The site on this Rieske domain-containing protein poses a mixed chemical problem: exposed hydrophobic side chains sit among histidines, charged groups and loop backbone. A binder must cover the greasy parts while giving buried polar groups partners to replace water. Here the binder is an antibody Fv. Its structures and binding effects are all predicted; nothing was made or measured.

Target sequence: MKLCRDELLKENEGKRFLIDDIEVALFKVGGEIYALGNICPHQHSALIYEGFIEEGCVICPLHGWKFQLKDGIMPSGNRGLASYQVKVADGDVYVKILKKEMNW

Starting Fv: VH: QVQLQQSGAELVRAGSSVKMSCKASGYTFTKHAINWVKQRPGQGLEWIGYIYVGAEYTSYNEKFKGKTTLTVDRSSSTAYMQLRSLTSEDAAVYFCARQNVNLEEGRQSFFGSWGQGTTLTVSS VL: DIQMTQTTSSLSASLGDRVTISCRASQDIDNYVNWYQQKPDGTVKLLIYYASKLYSGVPSRFSGSGSGTDYSLTISNLEHEDIATYFCQQIDSEPTTFGGGTKLEIK

Predicted starting complex, target first:
Amino acid sequence: MKLCRDELLKENEGKRFLIDDIEVALFKVGGEIYALGNICPHQHSALIYEGFIEEGCVICPLHGWKFQLKDGIMPSGNRGLASYQVKVADGDVYVKILKKEMNW
Amino acid sequence: QVQLQQSGAELVRAGSSVKMSCKASGYTFTKHAINWVKQRPGQGLEWIGYIYVGAEYTSYNEKFKGKTTLTVDRSSSTAYMQLRSLTSEDAAVYFCARQNVNLEEGRQSFFGSWGQGTTLTVSS
Amino acid sequence: DIQMTQTTSSLSASLGDRVTISCRASQDIDNYVNWYQQKPDGTVKLLIYYASKLYSGVPSRFSGSGSGTDYSLTISNLEHEDIATYFCQQIDSEPTTFGGGTKLEIK
Repeated sequence: MKLCRDELLKENEGKRFLIDDIEVALFKVGGEIYALGNICPHQHSALIYEGFIEEGCVICPLHGWKFQLKDGIMPSGNRGLASYQVKVADGDVYVKILKKEMNW
Repeated sequence: QVQLQQSGAELVRAGSSVKMSCKASGYTFTKHAINWVKQRPGQGLEWIGYIYVGAEYTSYNEKFKGKTTLTVDRSSSTAYMQLRSLTSEDAAVYFCARQNVNLEEGRQSFFGSWGQGTTLTVSS
Repeated sequence: DIQMTQTTSSLSASLGDRVTISCRASQDIDNYVNWYQQKPDGTVKLLIYYASKLYSGVPSRFSGSGSGTDYSLTISNLEHEDIATYFCQQIDSEPTTFGGGTKLEIK
């Protein structure tokens, strides 16, 4: 599923996408692109894309829940975000809504 | 330094509407939520809702849905709360407060700065 | 909604005393508790966040403790400026809710 041009994404900044009623947050960090669920499991706010980026994690701007960019898991190991496979081809960013794969 | 300056006291007739303001300074306005809190004498503090400024994303206490509308003007760093269909139950002091997040440890949030409050009196 | 209960609505103590204000949640809130001071003039300030962490600029005679459903604010060596109403807040679930407040008076 093609979401946007790679150049649209700014370093350390999130973009919100709605794909078949699924809220997706897309991030570019260190040149790598990550796709996570946009709804924080804490209070179900759709604000992960507005999150702060720190040391390979995104932090929800409301209550500070922290999620690893690469897999959506909290460092504590409890509740996390969905993580989606990302592919960049010819400057276009594609996201697979199925399980994440590590062959990018 | 962080400051939230609220608009002055209001005396408004029952049945009408009022809009009060909360002007922010000393921080990046778009990176925080502004919360609104009601205080009636003897009733303690009641959370109304918030607006996360950068996304203009709102969340309301169910008790205040239909009563309140939260908005922002990003160019003036000002948050607004409108109350409609005023009754004597709406007479209170209303506070705005900036929501903070502890980025270092995560999972820690609080209302770190409060406005001075706006007193609303409702006349019949 | 999570209910926050401060069973003591008013408390009287002497200068230099140590007082403890209690707050009970209707369910486990995992230390997502903040404490606020409201002075007689209406000014509200944060004292403690995440159950026990002291907010910047707050005197060290204030401390917080507790876990699960039971939390408390302790004020040691009471001073005149501590005349205020103290509120707990849970921020674990929406709507965030406050305790009814405990008014502290100094004899």

Binder residues are marked HC (heavy chain) or LC (light chain), and unmarked residues are the target's. Numbering runs sequentially along each chain. Each trial is compared with the baseline, the best design so far.

## Trial 1: Larger side chains

HC p.Tyr57Trp, HC p.Ser109Val and LC p.Asp92Tyr rank far lower than the start. No reliable pose emerges. In the baseline, HC Tyr57 covers Ser45, Ala46 and Leu47, and HC Ser109 hydrogen-bonds to the Leu62 backbone. Valine has no hydroxyl for such a bond, one possible cost.

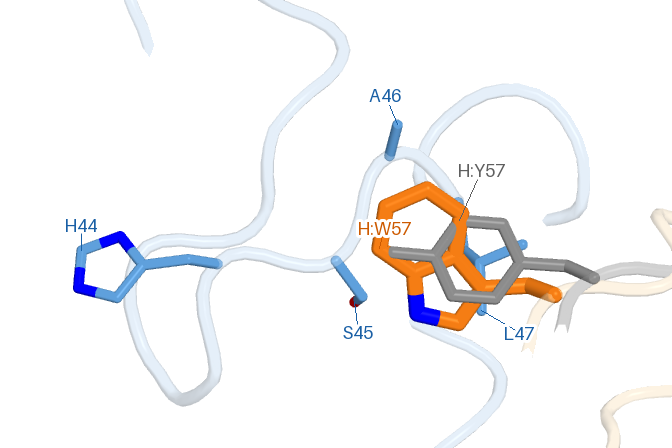
HC p.Tyr57Trp near target residues His44 to Leu47, with the old side chain gray, the new one orange and the target's residues blue. Here and below, any dashes link polar atoms that lie close in one sampled model; the text goes by what most predictions agree on, which may be fewer bonds.

## Trial 2: Two CDR-H2 tyrosines

With HC p.Tyr50Asn, HC p.Tyr52Leu and HC p.Gly106Asp, the design is far inferior by the score and has no dependable placement. The HC Tyr50 ring ordinarily rests on Leu62, and HC Tyr52 on Leu47, Glu50 and Pro61. Smaller replacements may leave this largely hydrophobic surface poorly covered.

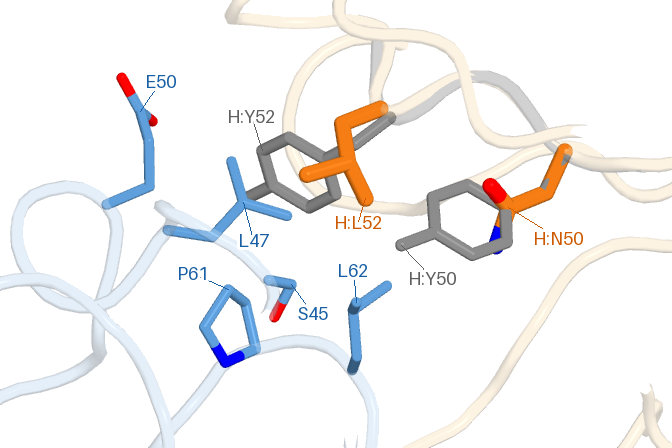
HC p.Tyr52Leu and HC p.Tyr50Asn, overlaid on the earlier pose, near Leu47, Glu50, Pro61 and Leu62.

## Trial 3: Conservative exchanges

HC p.Tyr52Phe, HC p.Arg107Lys and LC p.Asp92Glu come out ahead in the prediction and form the new baseline. HC Phe52 keeps the tyrosine's contacts without a hydroxyl. HC Lys107 loses a backbone bond to His63 but keeps the one to Gly64, and touches Met74 as well as Trp65. LC Glu92 preserves backbone bonds to His42 and Gln43, while HC Lys31 gains contact with the target's Phe52. No single substitution can be credited.

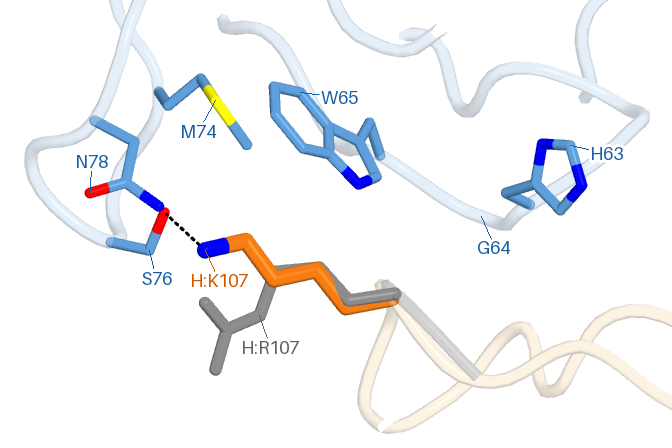
HC p.Arg107Lys beside His63, Gly64, Trp65 and Met74.

## Trial 4: Hydroxyls and an amide

Combining HC p.Phe52Tyr, HC p.Ala55Ser and LC p.Glu94Asn gives a lower rank. Both HC positions keep their partners, and LC Asn94 settles against Gln43, but HC Lys31 leaves the target's Phe52. These small shifts do not clearly explain the result.

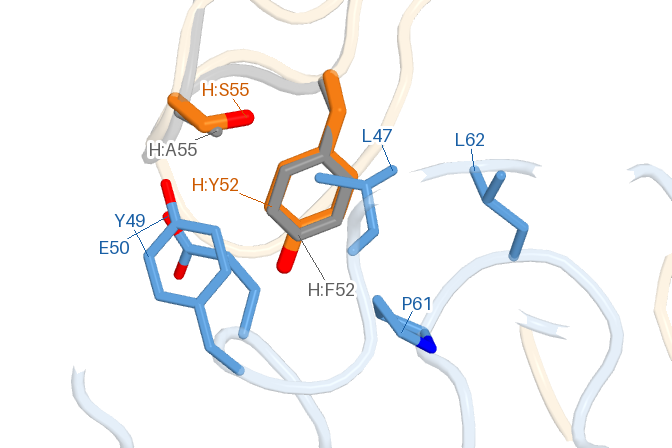
HC p.Phe52Tyr and HC p.Ala55Ser near Leu47, Glu50 and Pro61.

## Trial 5: Redistributing rings

HC p.Ala33Phe, HC p.Tyr50His and HC p.Tyr57Ala fall far behind in the prediction, with no trustworthy pose. Alanine cannot span the stretch that HC Tyr57 covers, and histidine is a smaller, more polar neighbour for Leu62. Either could contribute.

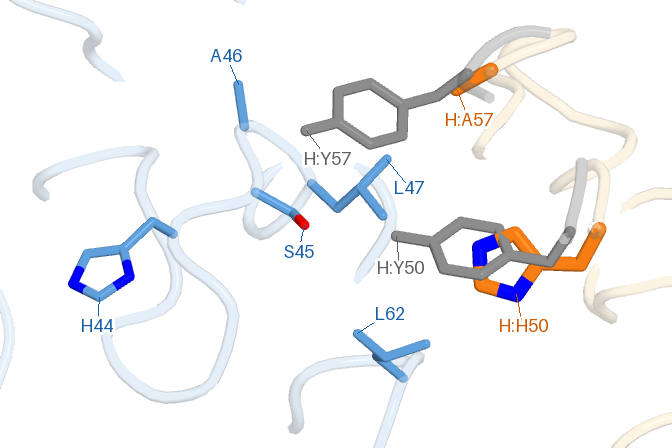
HC p.Tyr57Ala and HC p.Tyr50His near Ser45, Ala46, Leu47 and Leu62.

## Trial 6: Peripheral polar residues

The pair HC p.Asn100Gln and LC p.Ser93His is superior by the score and becomes the baseline. HC position 100 goes from grazing Leu62 to having no stable contact, and LC position 93 still only brushes Gln43. Neighbouring LC Glu92 gains a hydrogen bond to His42, so the benefit may be indirect.

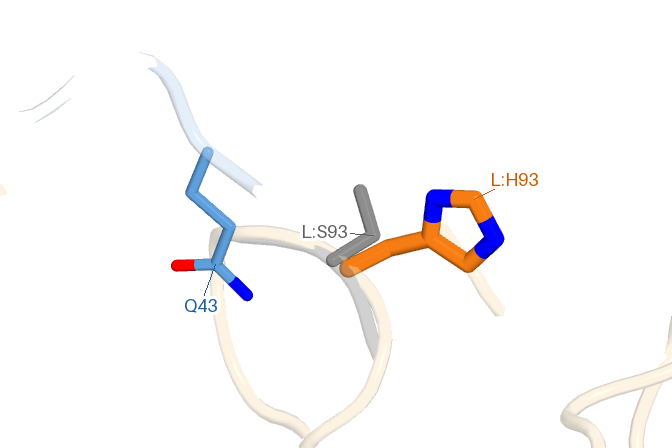
LC p.Ser93His beside Gln43.

## Trial 7: The light chain near His63

LC p.Tyr32Arg with LC p.Ile91Met ranks about level, and the baseline stays. LC Arg32 gives up the tyrosine's hydrogen bond to Trp65, while LC Met91 trades packing on His63 for glancing contacts. Neither original interaction appears essential.

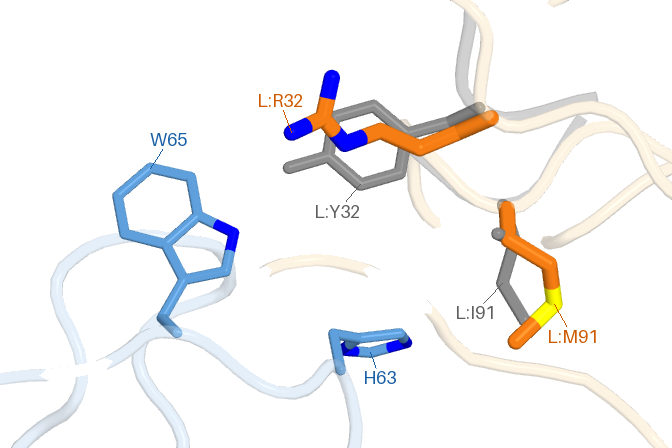
LC p.Ile91Met and LC p.Tyr32Arg near His63 and Trp65.

## Trial 8: A charge reversal

HC p.Ala55Ser, HC p.Lys107Asp and LC p.Glu92Tyr prove far inferior by the score. Without a credible pose, explanations are tentative. Aspartate offers Trp65 less aliphatic surface than lysine does, and tyrosine removes a carboxylate from beside His42.

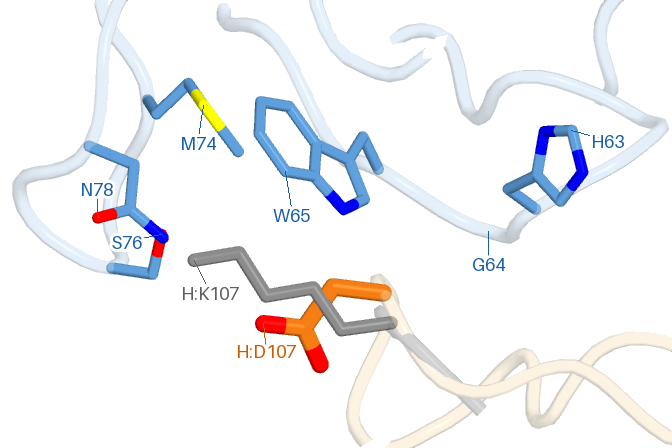
HC p.Lys107Asp near Gly64, Trp65 and Met74.

## Trial 9: Aliphatic additions

Together, HC p.Ala33Val, HC p.Glu104Val and HC p.Gly106Leu rank lower. HC Val33 now packs against Leu62 and HC Leu106 against Lys66, while HC Val104 makes no lasting contact. However, HC Gln99 loses its hydrogen bond to His63, and HC Tyr57 leaves Ala46. The added bulk may disturb more useful interactions than it supplies.

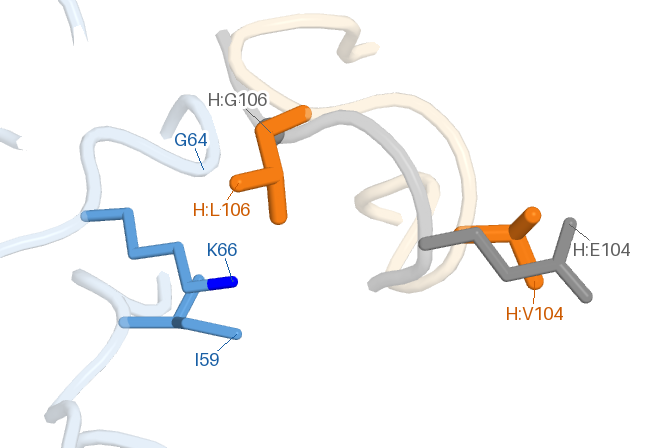
HC p.Gly106Leu and HC p.Glu104Val near Ile59, Gly64 and Lys66.

## Trial 10: Two aspartates and a tyrosine

The prediction puts HC p.Phe52Tyr, HC p.Tyr57Asp and HC p.Lys107Asp far behind. HC positions 52 and 107 keep their partners. HC Asp57, though, merely grazes Leu47, giving up the ring's packing and a hydrogen bond to the Ala46 backbone. A short, charged side chain seems poorly suited to covering this loop.

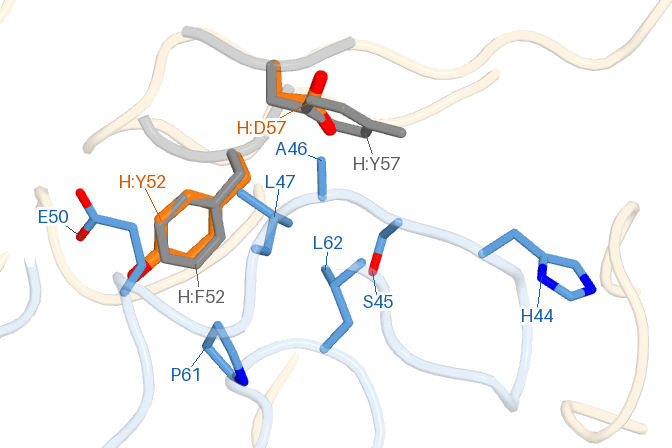
HC p.Phe52Tyr and HC p.Tyr57Asp near Ser45, Ala46, Leu47 and Pro61.

## Trial 11: Light-chain aromatics

LC p.Tyr32Trp plus LC p.Glu92Tyr is inferior by the score. LC Trp32 replaces a hydrogen bond to Trp65 with packing on His63 and Trp65. LC Tyr92 keeps the backbone bonds but loses the additional bond to His42. New backbone bonds from HC Glu104 to Lys66 and LC Glu94 to Gln43 do not rescue the design.

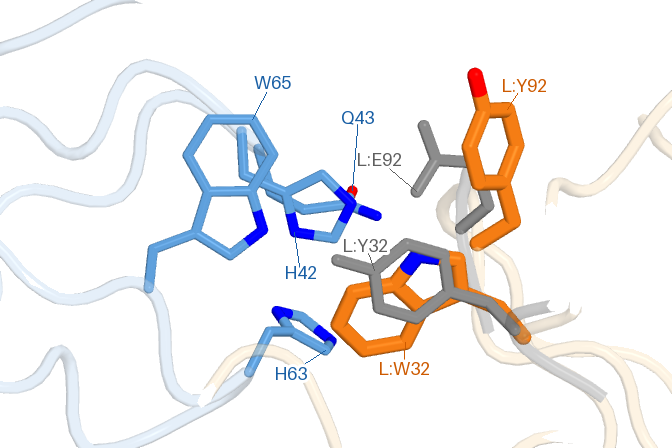
LC p.Glu92Tyr and LC p.Tyr32Trp near His42, Gln43, His63 and Trp65.

## Trial 12: Three separate loops

A design carrying HC p.Tyr50Ile, HC p.Gly106Gln and LC p.Glu92Tyr ranks far lower and cannot be placed with confidence. Isoleucine is hydrophobic but lacks the flat face that HC Tyr50 offers Leu62. Its effect cannot be separated from those of the other substitutions.

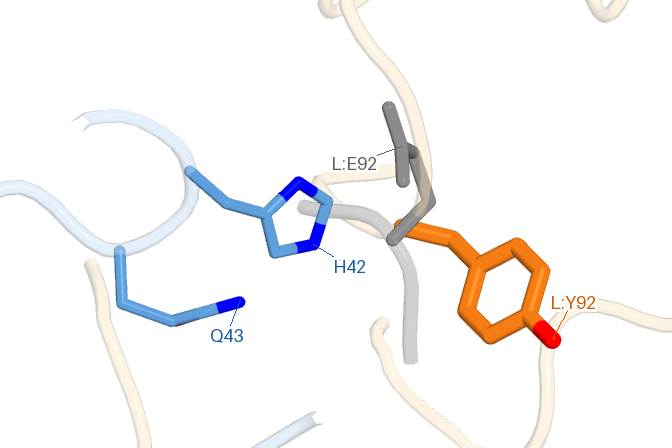
LC p.Glu92Tyr beside His42 and Gln43.

## Trial 13: Two aspartates and a glycine

HC p.Tyr57Asp, HC p.Lys107Asp and LC p.His93Gly come out behind in the prediction. Again HC Asp57 scarcely reaches Leu47, and LC Glu92 loses its extra bond to His42. Hydrogen bonds do appear, including HC Asp107 to Trp65 and HC Lys31 to the Glu50 backbone, but apparently cannot offset the losses.

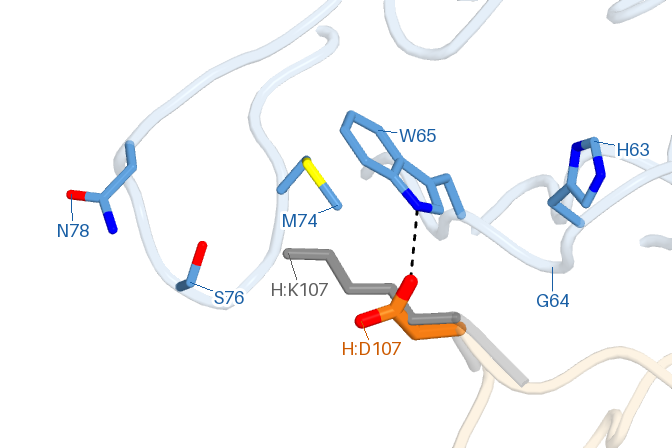
HC p.Lys107Asp beside His63, Gly64 and Trp65.

## Trial 14: Similar sizes, different groups

By the score, HC p.Tyr50Phe, HC p.Leu103Met and HC p.Ser109Asn are inferior. HC Phe50 and HC Met103 retain their predecessors' packing, but HC Asn109 loses serine's bond to the Leu62 backbone. The bonds from HC Gln99 to His63 and LC Tyr32 to Trp65 also disappear, suggesting a disturbed polar network.

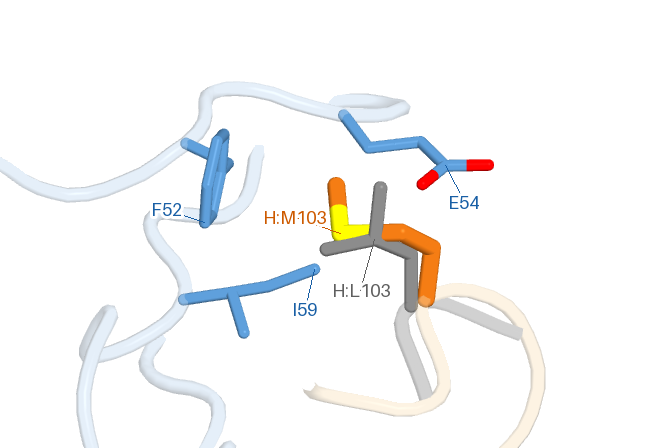
HC p.Leu103Met near the target's Phe52, Glu54 and Ile59.

## Trial 15: Acids in CDR-H3

HC p.Gly106Asp, HC p.Ser109Asp and LC p.Tyr32Phe rank far lower, leaving the pose uncertain. Unlike serine, a charged aspartate cannot donate a hydrogen bond to backbone oxygen, and burying it beside Leu62 and His63 is probably costly.

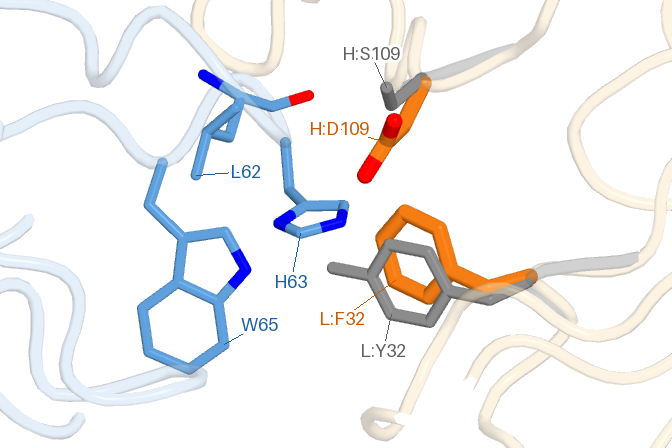
HC p.Ser109Asp and LC p.Tyr32Phe, superimposed on the earlier pose, near Leu62, His63 and Trp65.

## Trial 16: CDR-H3 and CDR-L3

With HC p.Leu103Trp, LC p.Glu92Ser and LC p.Glu94Met, the design lands far behind in the prediction. HC Trp103 keeps Ile59 but loses the target's Phe52, perhaps because the rigid indole fits poorly. LC Ser92 retains only its backbone bonds, and LC Met94 gains packing on Gln43.

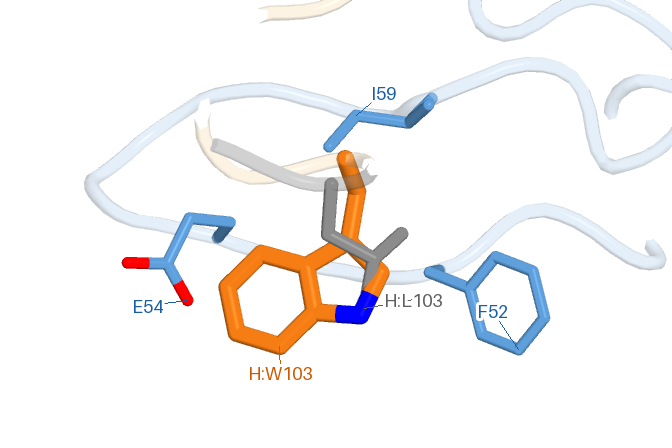
HC p.Leu103Trp near the target's Phe52, Glu54 and Ile59.

## Trial 17: Two amides and a valine

HC p.Gly106Gln, LC p.Tyr32Val and LC p.Glu94Asn rank higher and are carried forward. HC Gln106 reaches Lys66, LC Asn94 packs against Gln43, and HC Leu103 adds Glu54. The design tolerates losing the LC Tyr32 bond to Trp65, the extra LC Glu92 bond to His42 and HC Val101 packing on Leu62. Both amides appeared earlier in lower-ranked combinations, so context seems to matter.

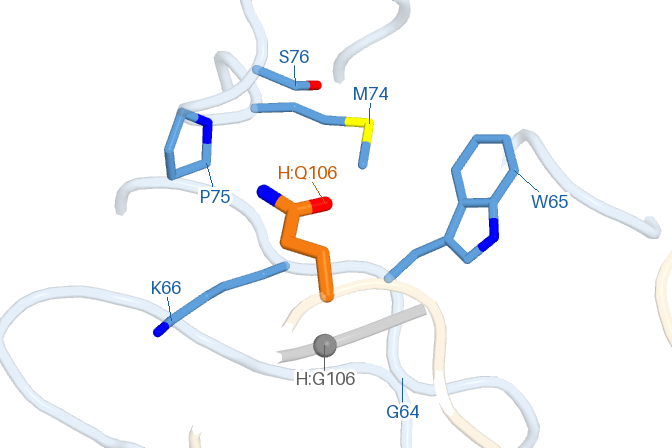
HC p.Gly106Gln near Gly64, Trp65 and Lys66.

## The resulting design

The best design combines trials 3, 6 and 17. It ranks far higher than the start, and its predicted interface is moderately confident.

Final Fv: VH: QVQLQQSGAELVRAGSSVKMSCKASGYTFTKHAINWVKQRPGQGLEWIGYIFVGAEYTSYNEKFKGKTTLTVDRSSSTAYMQLRSLTSEDAAVYFCARQQVNLEEQKQSFFGSWGQGTTLTVSS VL: DIQMTQTTSSLSASLGDRVTISCRASQDIDNVVNWYQQKPDGTVKLLIYYASKLYSGVPSRFSGSGSGTDYSLTISNLEHEDIATYFCQQIEHNPTTFGGGTKLEIK

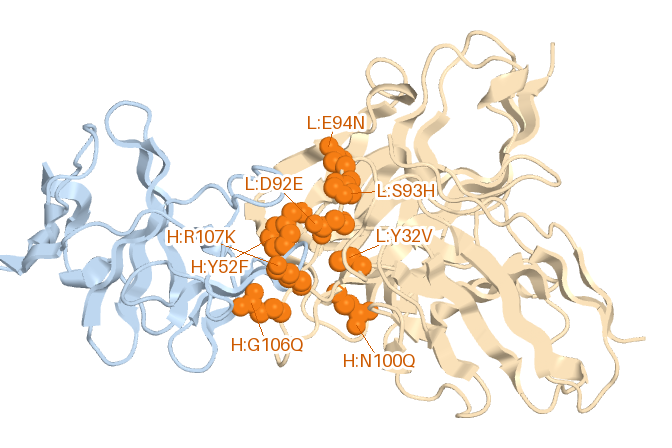
The whole final complex, with the target pale blue, the binder pale orange and side chains that differ from the start as orange spheres.

## What the target asks of a binder

The predictions favor aromatic cover over Ser45 to Leu47, Pro61 and Leu62, supplied by HC Tyr57, HC Phe52 and HC Tyr50. They favor aliphatic HC Val101 and HC Leu103 against the target's Phe52, with the leucine also reaching Ile59. The Leu62 backbone and His63 suit neutral hydrogen-bonding partners, HC Ser109 and HC Gln99.

Backbone bonds from HC Lys107 to Gly64, and from LC Glu92 to His42 and Gln43, hold either side. The favored designs have a long basic side chain at the former position and an acidic one at the latter. Amides fit beside Lys66 and Gln43, while LC position 32 needs no ring.

The predictions disfavor removing the CDR-H2 rings, replacing HC Ser109, placing aspartate at HC positions 57, 106 or 107, and introducing bulky aromatics at HC 103 or LC 92. Because every substitution was evaluated alongside others, these preferences remain inferences.